# Editing an antibody against a stress-response A/B barrel protein

The binder covers a patch of helix, strands and loops, where acidic side chains lie among hydrophobic ones, on a stress-response A/B barrel domain-containing protein from Rubrobacteraceae. Every structure and binding effect here is computed, and none is measured.

Target sequence: MVDHLVLFTVKGDARAEDVEDLLASLQGLKKEIPDVIDLSVGENFSERAQGYTHGLFARFRTVDDLRSYISHPEHLAVVEKLDALTTGRLVVDYDHEL

Starting antibody Fv: VH: EVQLQESGPGLAKPSQTLSLTCSVTGSSITRGAWNWIRKFPGNKLEYMGYIRSGGITYYNPSLKSQISITRDTSKNHYYLQLNSVTTEDTATYYCARWLFYRRSFYVWGTGTTVTVSS VL: DIVLTQSPASLPVSLGQRATISCRASKSLLLDGNNILHWYQQKPGQPPKPLIYLASYLESGVPARFSGSGSGTDFTLNIHPVEEEDAATYYCQHFLEGQVTFGGGTKLEIK

Computed backbone of the complex, before any changes:
Amino acid sequence: MVDHLVLFTVKGDARAEDVEDLLASLQGLKKEIPDVIDLSVGENFSERAQGYTHGLFARFRTVDDLRSYISHPEHLAVVEKLDALTTGRLVVDYDHEL
Amino acid sequence: EVQLQESGPGLAKPSQTLSLTCSVTGSSITRGAWNWIRKFPGNKLEYMGYIRSGGITYYNPSLKSQISITRDTSKNHYYLQLNSVTTEDTATYYCARWLFYRRSFYVWGTGTTVTVSS
Amino acid sequence: DIVLTQSPASLPVSLGQRATISCRASKSLLLDGNNILHWYQQKPGQPPKPLIYLASYLESGVPARFSGSGSGTDFTLNIHPVEEEDAATYYCQHFLEGQVTFGGGTKLEIK
């Protein structure tokens, strides 16, 4: 199993409506991309956020499935929204046997 | 567009339980935090608490022994119960949507006024 | 706990003048580079309306005559020029660890 963790920071001037659309689009990738075993996205409520406003979790069977997801047309379309609304992101990918 | 609408009895007697409903349209209450705030006759605002994803609640410590916030996700409604009310609970009650990443209220309901009197 | 002190409680102002509303916090509201302080406008018979978030960002549809400033413990809402429709009560708000705090409000009145 491969887990894909993404922390991102929404721009201070981003409209709330546009952020809601981004989160809905990210959540929708679970249905649109068959390789996604599970996916969740949400607002960061931690006091130790270090400026990250949101987090995304996704799970895949293999690294190749993750690579296919990254290049998938549906994912690339959502990345355009993400890039327009955020100042940066941090990615962690790791293997496990859960 | 997200809209919130409060409903309640308008009038309650001391010692009764006050029950209010917030009806939400334009967004699912399964995401984010959904709040109750009240405004007293002197225009002072008091935060009462929220319910968030997973049914997790937070209550203002000053209300902890009286307050209960619940939800019905199938109706997209959430509720306030305030036990053992007194005349000091006379207020306009608002529901409001919280955005964690701003730590602020994005949209408020229209409010419902409750008068507690003998 | 954090206390928010607004001043003045009542602010009479003439049309076209500048209104300045203060919110002072009992400790710094700076968190991860952001001042966690917000302003709401409540007109008579209406619910509170978001006005400014994170000290200085205008909400969608808020006129440019509104501005927010300040950092740490001292914050200001400015309205210039004041128009008739600005008659309202203004509240500041902060959040920390589940606790929401409101200022006591400032009633803006047109002379």

H: and L: mark the binder's heavy and light chains, each numbered sequentially; unprefixed residues belong to the target. Each candidate is built from, and compared with, the running best.

## L:asparagine 34 to arginine, L:serine 56 to glutamine, L:valine 100 to serine

If these edits were made, would predicted binding suffer? No, it would hold about steady, so the running best stays.

None of the original residues holds a steady target contact. In CDR-L1, L:Arg34 now hydrogen-bonds to the Val10 backbone, and nearby L:Asp32 engages Gly51, while the other two replacements remain unengaged. New contacts need not bring a net gain.

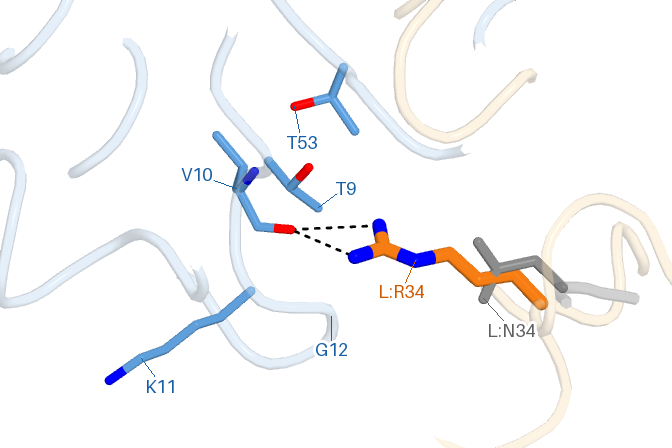
L:asparagine 34 to arginine near Val10 and Gly12, with the old side chain gray, the new one orange and target residues blue. These views use one predicted model apiece and draw its polar contacts as dashes; the description keeps to bonds found in a majority of the models.

## H:phenylalanine 100 to lysine

How does predicted affinity change with lysine here? It falls sharply.

H:Phe100, in CDR-H3, rests against Glu43 and Phe45 and makes a backbone hydrogen bond to Glu43. With lysine, the binder cannot be placed reliably. A flexible, charged side chain probably cannot replace the ring's flat surface, even beside a glutamate.

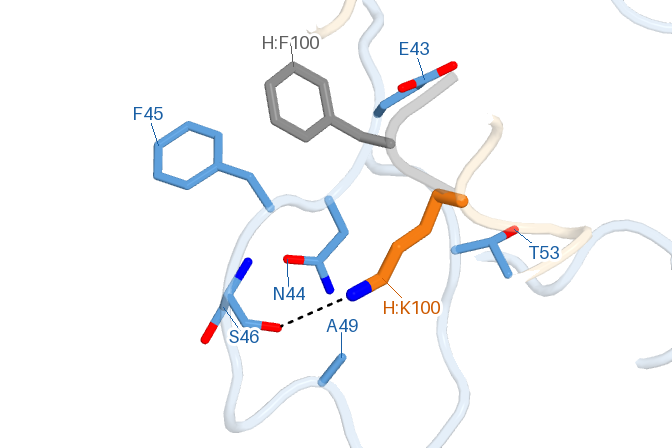
H:phenylalanine 100 to lysine, with Glu43 and Phe45.

## H:phenylalanine 100 to tryptophan

Does tryptophan weaken modelled binding? No, it strengthens it, and this candidate becomes the running best.

H:Trp100 keeps the backbone hydrogen bond and the same partners, Glu43 and Phe45. Its larger ring system plausibly covers them more fully.

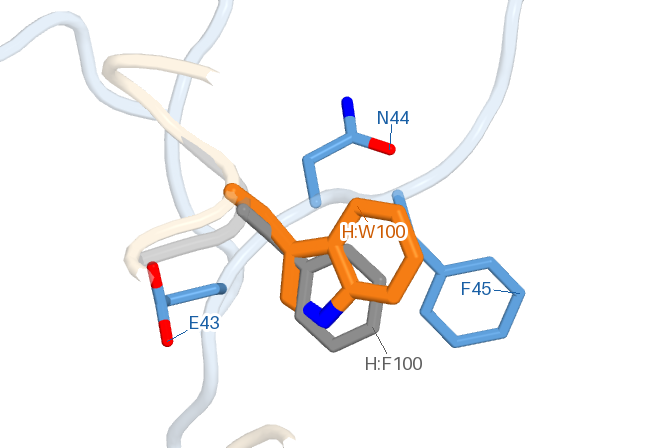
H:phenylalanine 100 to tryptophan beside Glu43, Asn44 and Phe45.

## H:leucine 99 to phenylalanine

Does this variant improve predicted binding? No, it is a regression.

H:Leu99 only grazes Ala16, Glu20 and Glu43. Phenylalanine settles against Ala16, and H:Ser27 and H:Arg31 engage Glu20. However, H:Arg52 leaves Phe45, and L:Tyr57 leaves Gly12 and Asp13. The extra bulk may shift the binder at the expense of more useful contacts.

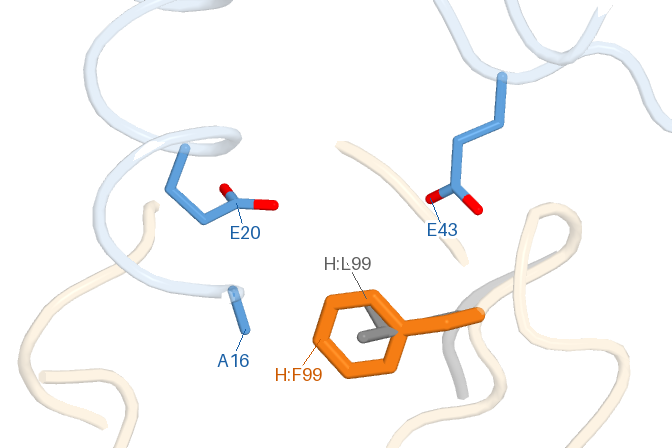
H:leucine 99 to phenylalanine near Ala16, Glu20 and Glu43.

## L:glutamate 97 to asparagine

In which direction does this edit push predicted binding? Downward.

Both side chains at this CDR-L3 position merely brush Glu47. Removing a negative charge near a glutamate might seem helpful, but no new bond forms, and elsewhere L:Ser60 loses its hydrogen bond to Arg15. That loss may contribute.

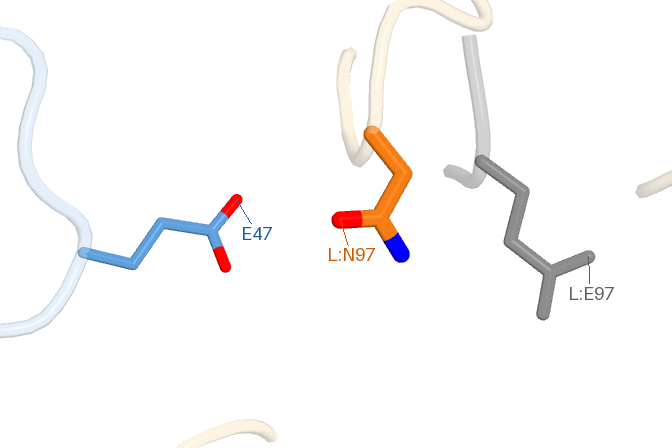
L:glutamate 97 to asparagine near Glu47, with the old binder laid onto the new pose.

## H:tyrosine 101 to glutamate, H:arginine 102 to phenylalanine, L:serine 60 to tyrosine

Is this variant predicted to strengthen or weaken binding? To weaken it greatly.

In the running best, H:Tyr101 nestles among Val10, Val19, Glu43, Thr53 and His54. H:Arg102 hydrogen-bonds to the Ala14 backbone, and L:Ser60 to Arg15 and Glu17. The candidate has no dependable modelled pose. Putting an acid among valines and beside Glu43 is a likely problem, though the three effects cannot be separated.

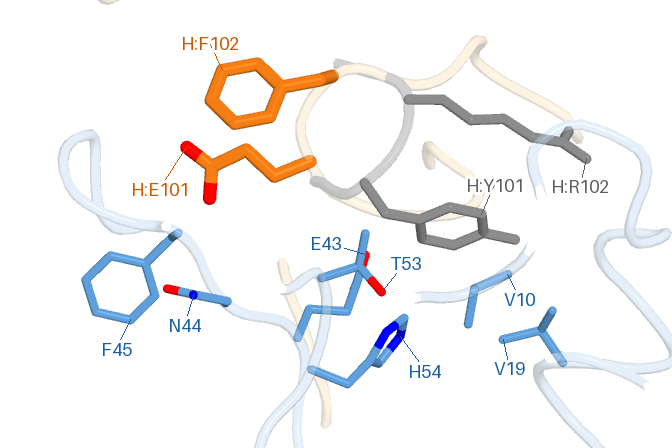
H:tyrosine 101 to glutamate and H:arginine 102 to phenylalanine, laid onto the earlier design's pose, with Val10, Val19, Glu43 and His54.

## H:arginine 97 to serine, L:asparagine 34 to arginine, L:glutamate 97 to asparagine

If these edits were combined, would predicted binding suffer? No, it would improve, and all three enter the running best.

H:Ser97 gives up the arginine's salt bridge to Glu20. L:Arg34 again reaches the Val10 backbone, L:Asn97 now makes a backbone hydrogen bond to Glu47, and H:Arg103 gains one to the Ser46 backbone. No single edit can take the credit. Since L:Asn97 alone lowers predicted binding, its effect may depend on its companions.

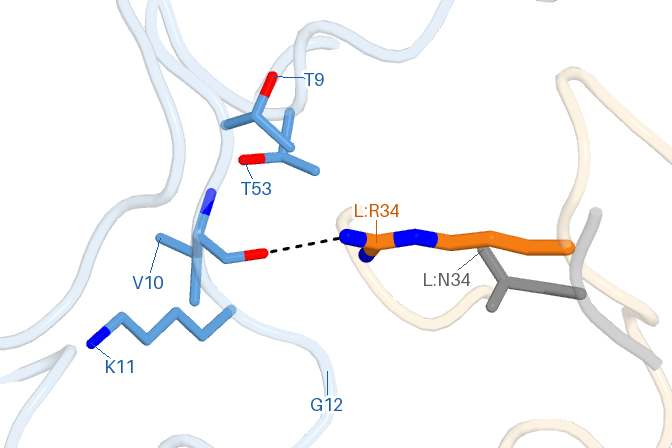
L:asparagine 34 to arginine beside Thr9, Val10 and Lys11.

## H:tyrosine 101 to leucine, H:tyrosine 106 to leucine, L:leucine 31 to isoleucine

What happens to predicted affinity with these edits? It drops steeply.

Beforehand, H:Tyr101 fills its pocket, H:Tyr106 lies on Ala16 and hydrogen-bonds to Glu17, and L:Leu31 skims Glu47. Afterward, the binder's position is uncertain. Leucine lacks tyrosine's flat ring and hydroxyl, so the two heavy-chain edits are the likelier causes, though neither is isolated.

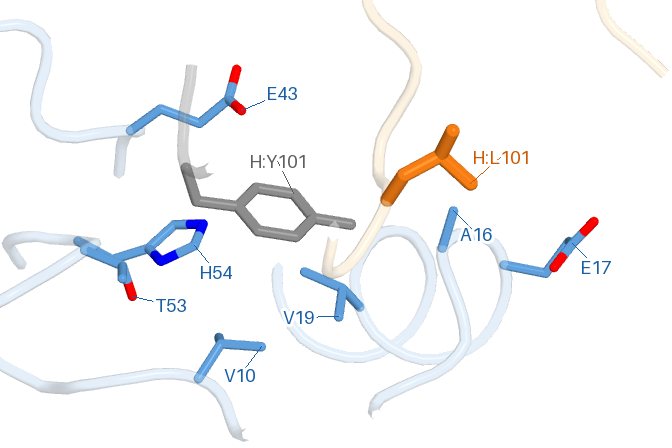
H:tyrosine 101 to leucine, laid onto the earlier design's pose, with Val10, Val19, Thr53 and His54.

## H:tyrosine 106 to tryptophan

Does tryptophan here weaken expected binding? Yes, severely.

The larger ring touches Ala16, Glu17 and Glu20, but the hydrogen bond to Glu17 disappears. Covering acidic groups without giving them a bonding partner may be costly.

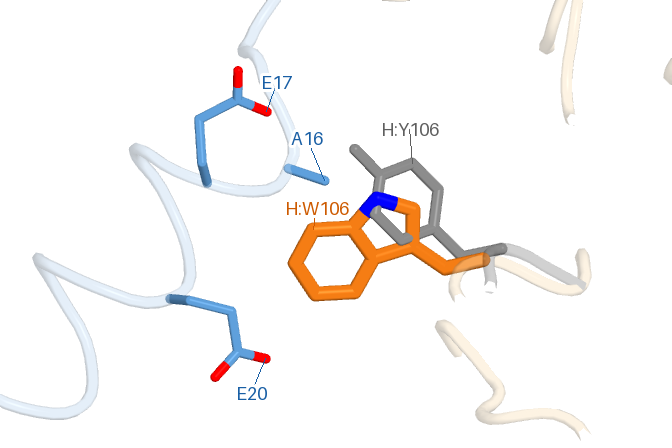
H:tyrosine 106 to tryptophan beside Ala16, Glu17 and Glu20.

## L:serine 60 to aspartate

Is the aspartate variant a predicted improvement? No, it is a step back.

L:Ser60, in CDR-L2, now lies only loosely against Arg15 and Glu17. Aspartate forms a salt bridge with Arg15 but brings its negative charge close to Glu17. H:Tyr101 gains a hydrogen bond to the Ala14 backbone and L:Leu54 meets Gly12, yet repulsion may offset these gains.

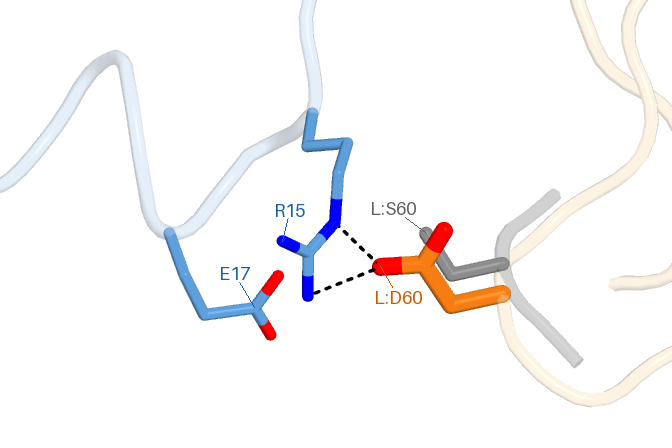
L:serine 60 to aspartate, with Arg15 and Glu17.

## H:tryptophan 98 to leucine

Which way does this edit push modelled binding? Upward, making this candidate the running best.

H:Trp98 hardly reaches Glu43, and leucine has no steady target contact. The benefit appears indirect: H:Arg103 trades its hydrogen bond to the Ser46 backbone for one to the Phe45 backbone, and lies against Glu47 in a salt bridge. A smaller residue may let CDR-H3 settle differently.

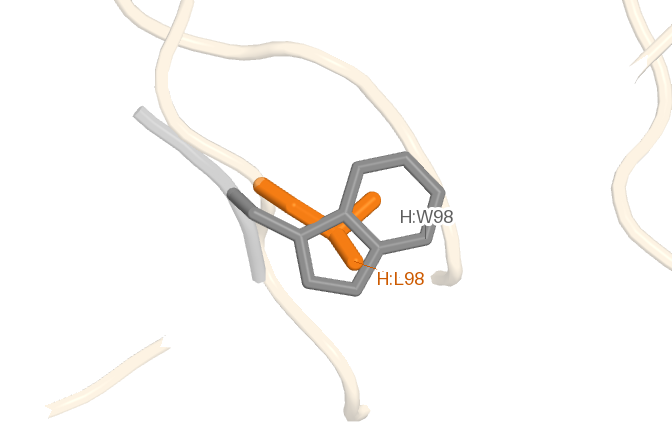
H:tryptophan 98 to leucine, with no target residue close enough to draw.

## H:arginine 102 to lysine

Is lysine predicted to strengthen or weaken binding? To weaken it markedly.

The arginine's hydrogen bond to the Ala14 backbone is lost, and lysine only brushes Ala16. Positive charge alone seems insufficient; arginine's reach and broad guanidinium group may matter.

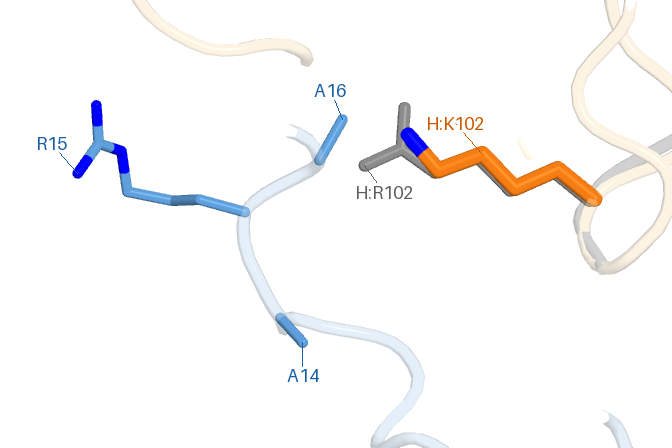
H:arginine 102 to lysine near Ala14, Arg15 and Ala16.

## H:arginine 31 to serine, H:tyrosine 106 to glutamate, L:arginine 34 to methionine

If these edits were made, would computed binding suffer? Yes, heavily.

H:Ser31 loses the arginine's faint contact with Glu20, and L:Met34 cannot keep the bond to Val10. H:Glu106 replaces a ring on Ala16 with a negative charge near Glu20. H:Arg103 regains its bond to Ser46, but lost contacts and repulsion probably dominate, in unknown shares.

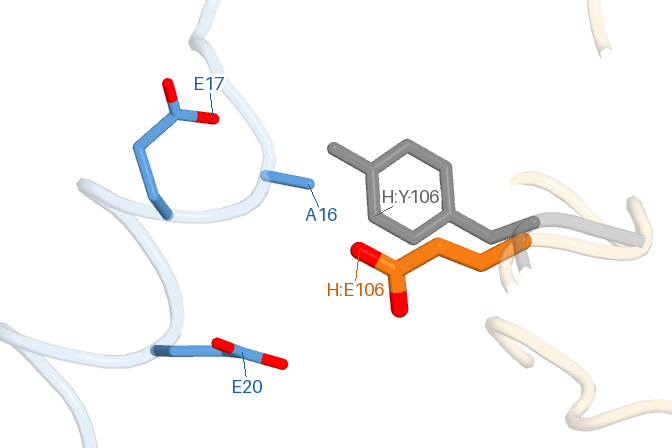
H:tyrosine 106 to glutamate near Ala16, Glu17 and Glu20.

## L:serine 60 to aspartate, with H:Leu98 present

How does predicted affinity respond to aspartate in this background? It stays about level, and the running best keeps serine.

Serine's light touch again gives way to a salt bridge with Arg15 and a like charge near Glu17. The two may roughly cancel here, though the contacts do not explain why the earlier background fares differently.

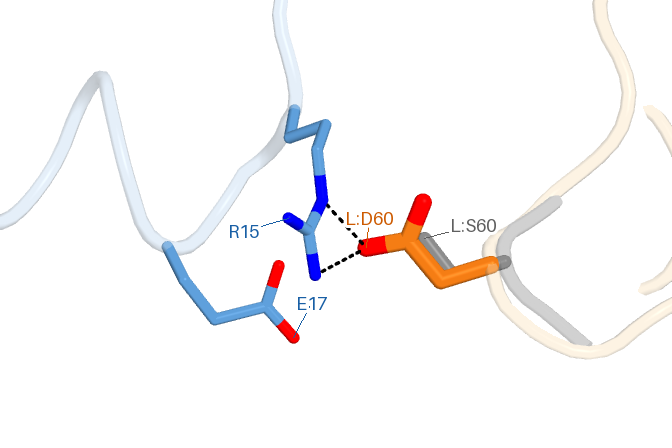
L:serine 60 to aspartate alongside Arg15 and Glu17.

## H:arginine 102 to tyrosine

Does tyrosine weaken predicted binding? Yes, by a wide margin.

Tyrosine also hydrogen-bonds to the Ala14 backbone, so that bond alone cannot explain the preference for arginine. Taken with the lysine result, this suggests that the position needs charge and bonding geometry together.

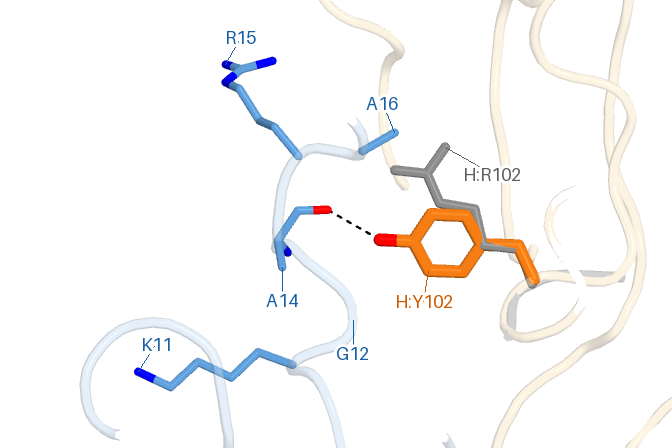
H:arginine 102 to tyrosine near Gly12, Ala14 and Arg15.

## H:tyrosine 101 to isoleucine

Does the isoleucine variant improve expected binding? No, it is a large regression.

H:Tyr101 contacts Val10, Val19, Thr53 and His54, and both touches Glu43 and makes a backbone hydrogen bond to it. With isoleucine, no trustworthy pose emerges, as with the candidates carrying glutamate or leucine here. A short, branched side chain probably cannot span this partly polar pocket.

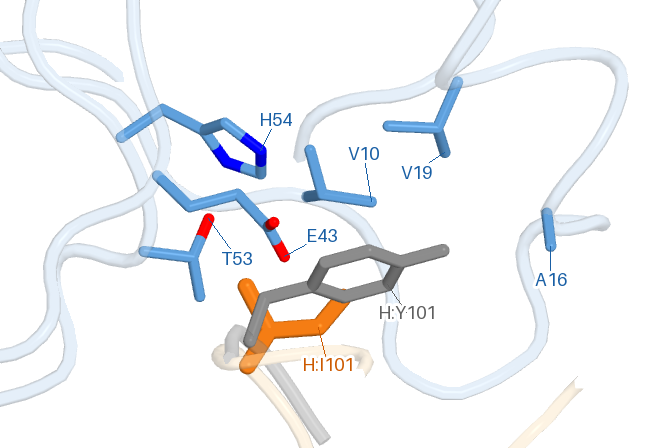
H:tyrosine 101 to isoleucine, with Val10, Val19, Glu43, Thr53 and His54.

## The resulting design and what the target wants

The overall best is the candidate that introduces H:Leu98. It also carries H:Ser97, H:Trp100, L:Arg34 and L:Asn97, has a confidently modelled interface, and is predicted to bind far better than the start.

Final sequence: VH: EVQLQESGPGLAKPSQTLSLTCSVTGSSITRGAWNWIRKFPGNKLEYMGYIRSGGITYYNPSLKSQISITRDTSKNHYYLQLNSVTTEDTATYYCASLLWYRRSFYVWGTGTTVTVSS VL: DIVLTQSPASLPVSLGQRATISCRASKSLLLDGRNILHWYQQKPGQPPKPLIYLASYLESGVPARFSGSGSGTDFTLNIHPVEEEDAATYYCQHFLNGQVTFGGGTKLEIK

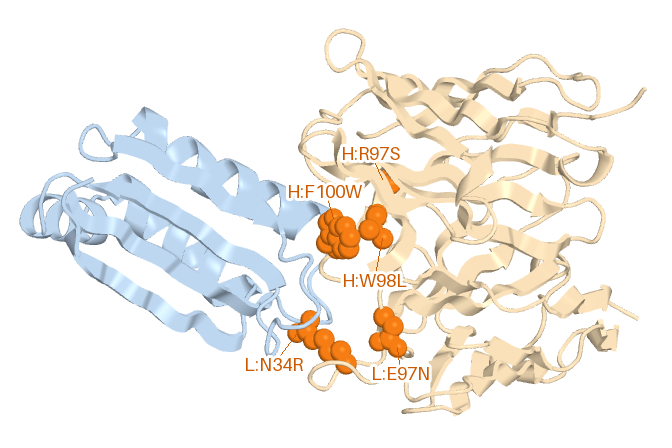
The whole final complex, with the target pale blue, the binder pale orange and side chains that differ from the start as orange spheres.

The predictions favor an interface centered on CDR-H3: a large aromatic, H:Trp100, over Glu43 and Phe45; H:Tyr101 in the pocket by Val10, Val19 and His54; H:Arg102 at the Ala14 backbone; and H:Tyr106 on Ala16. Leucine is preferred at H:98 and H:99, and H:Arg103 pairs with Glu47.

Around this core, the modelled light chain holds the target's loops, largely through backbone hydrogen bonds: L:Arg34 to Val10, L:Tyr53 to Gly12, L:Asp32 to Gln50 and Gly51, and L:Asn97 to Glu47. Their individual worth is not established.

The predictions argue against charged or aliphatic replacements for the central rings, extra bulk at H:99 or H:106, lysine or tyrosine at H:102, and new acids near Glu17 or Glu20.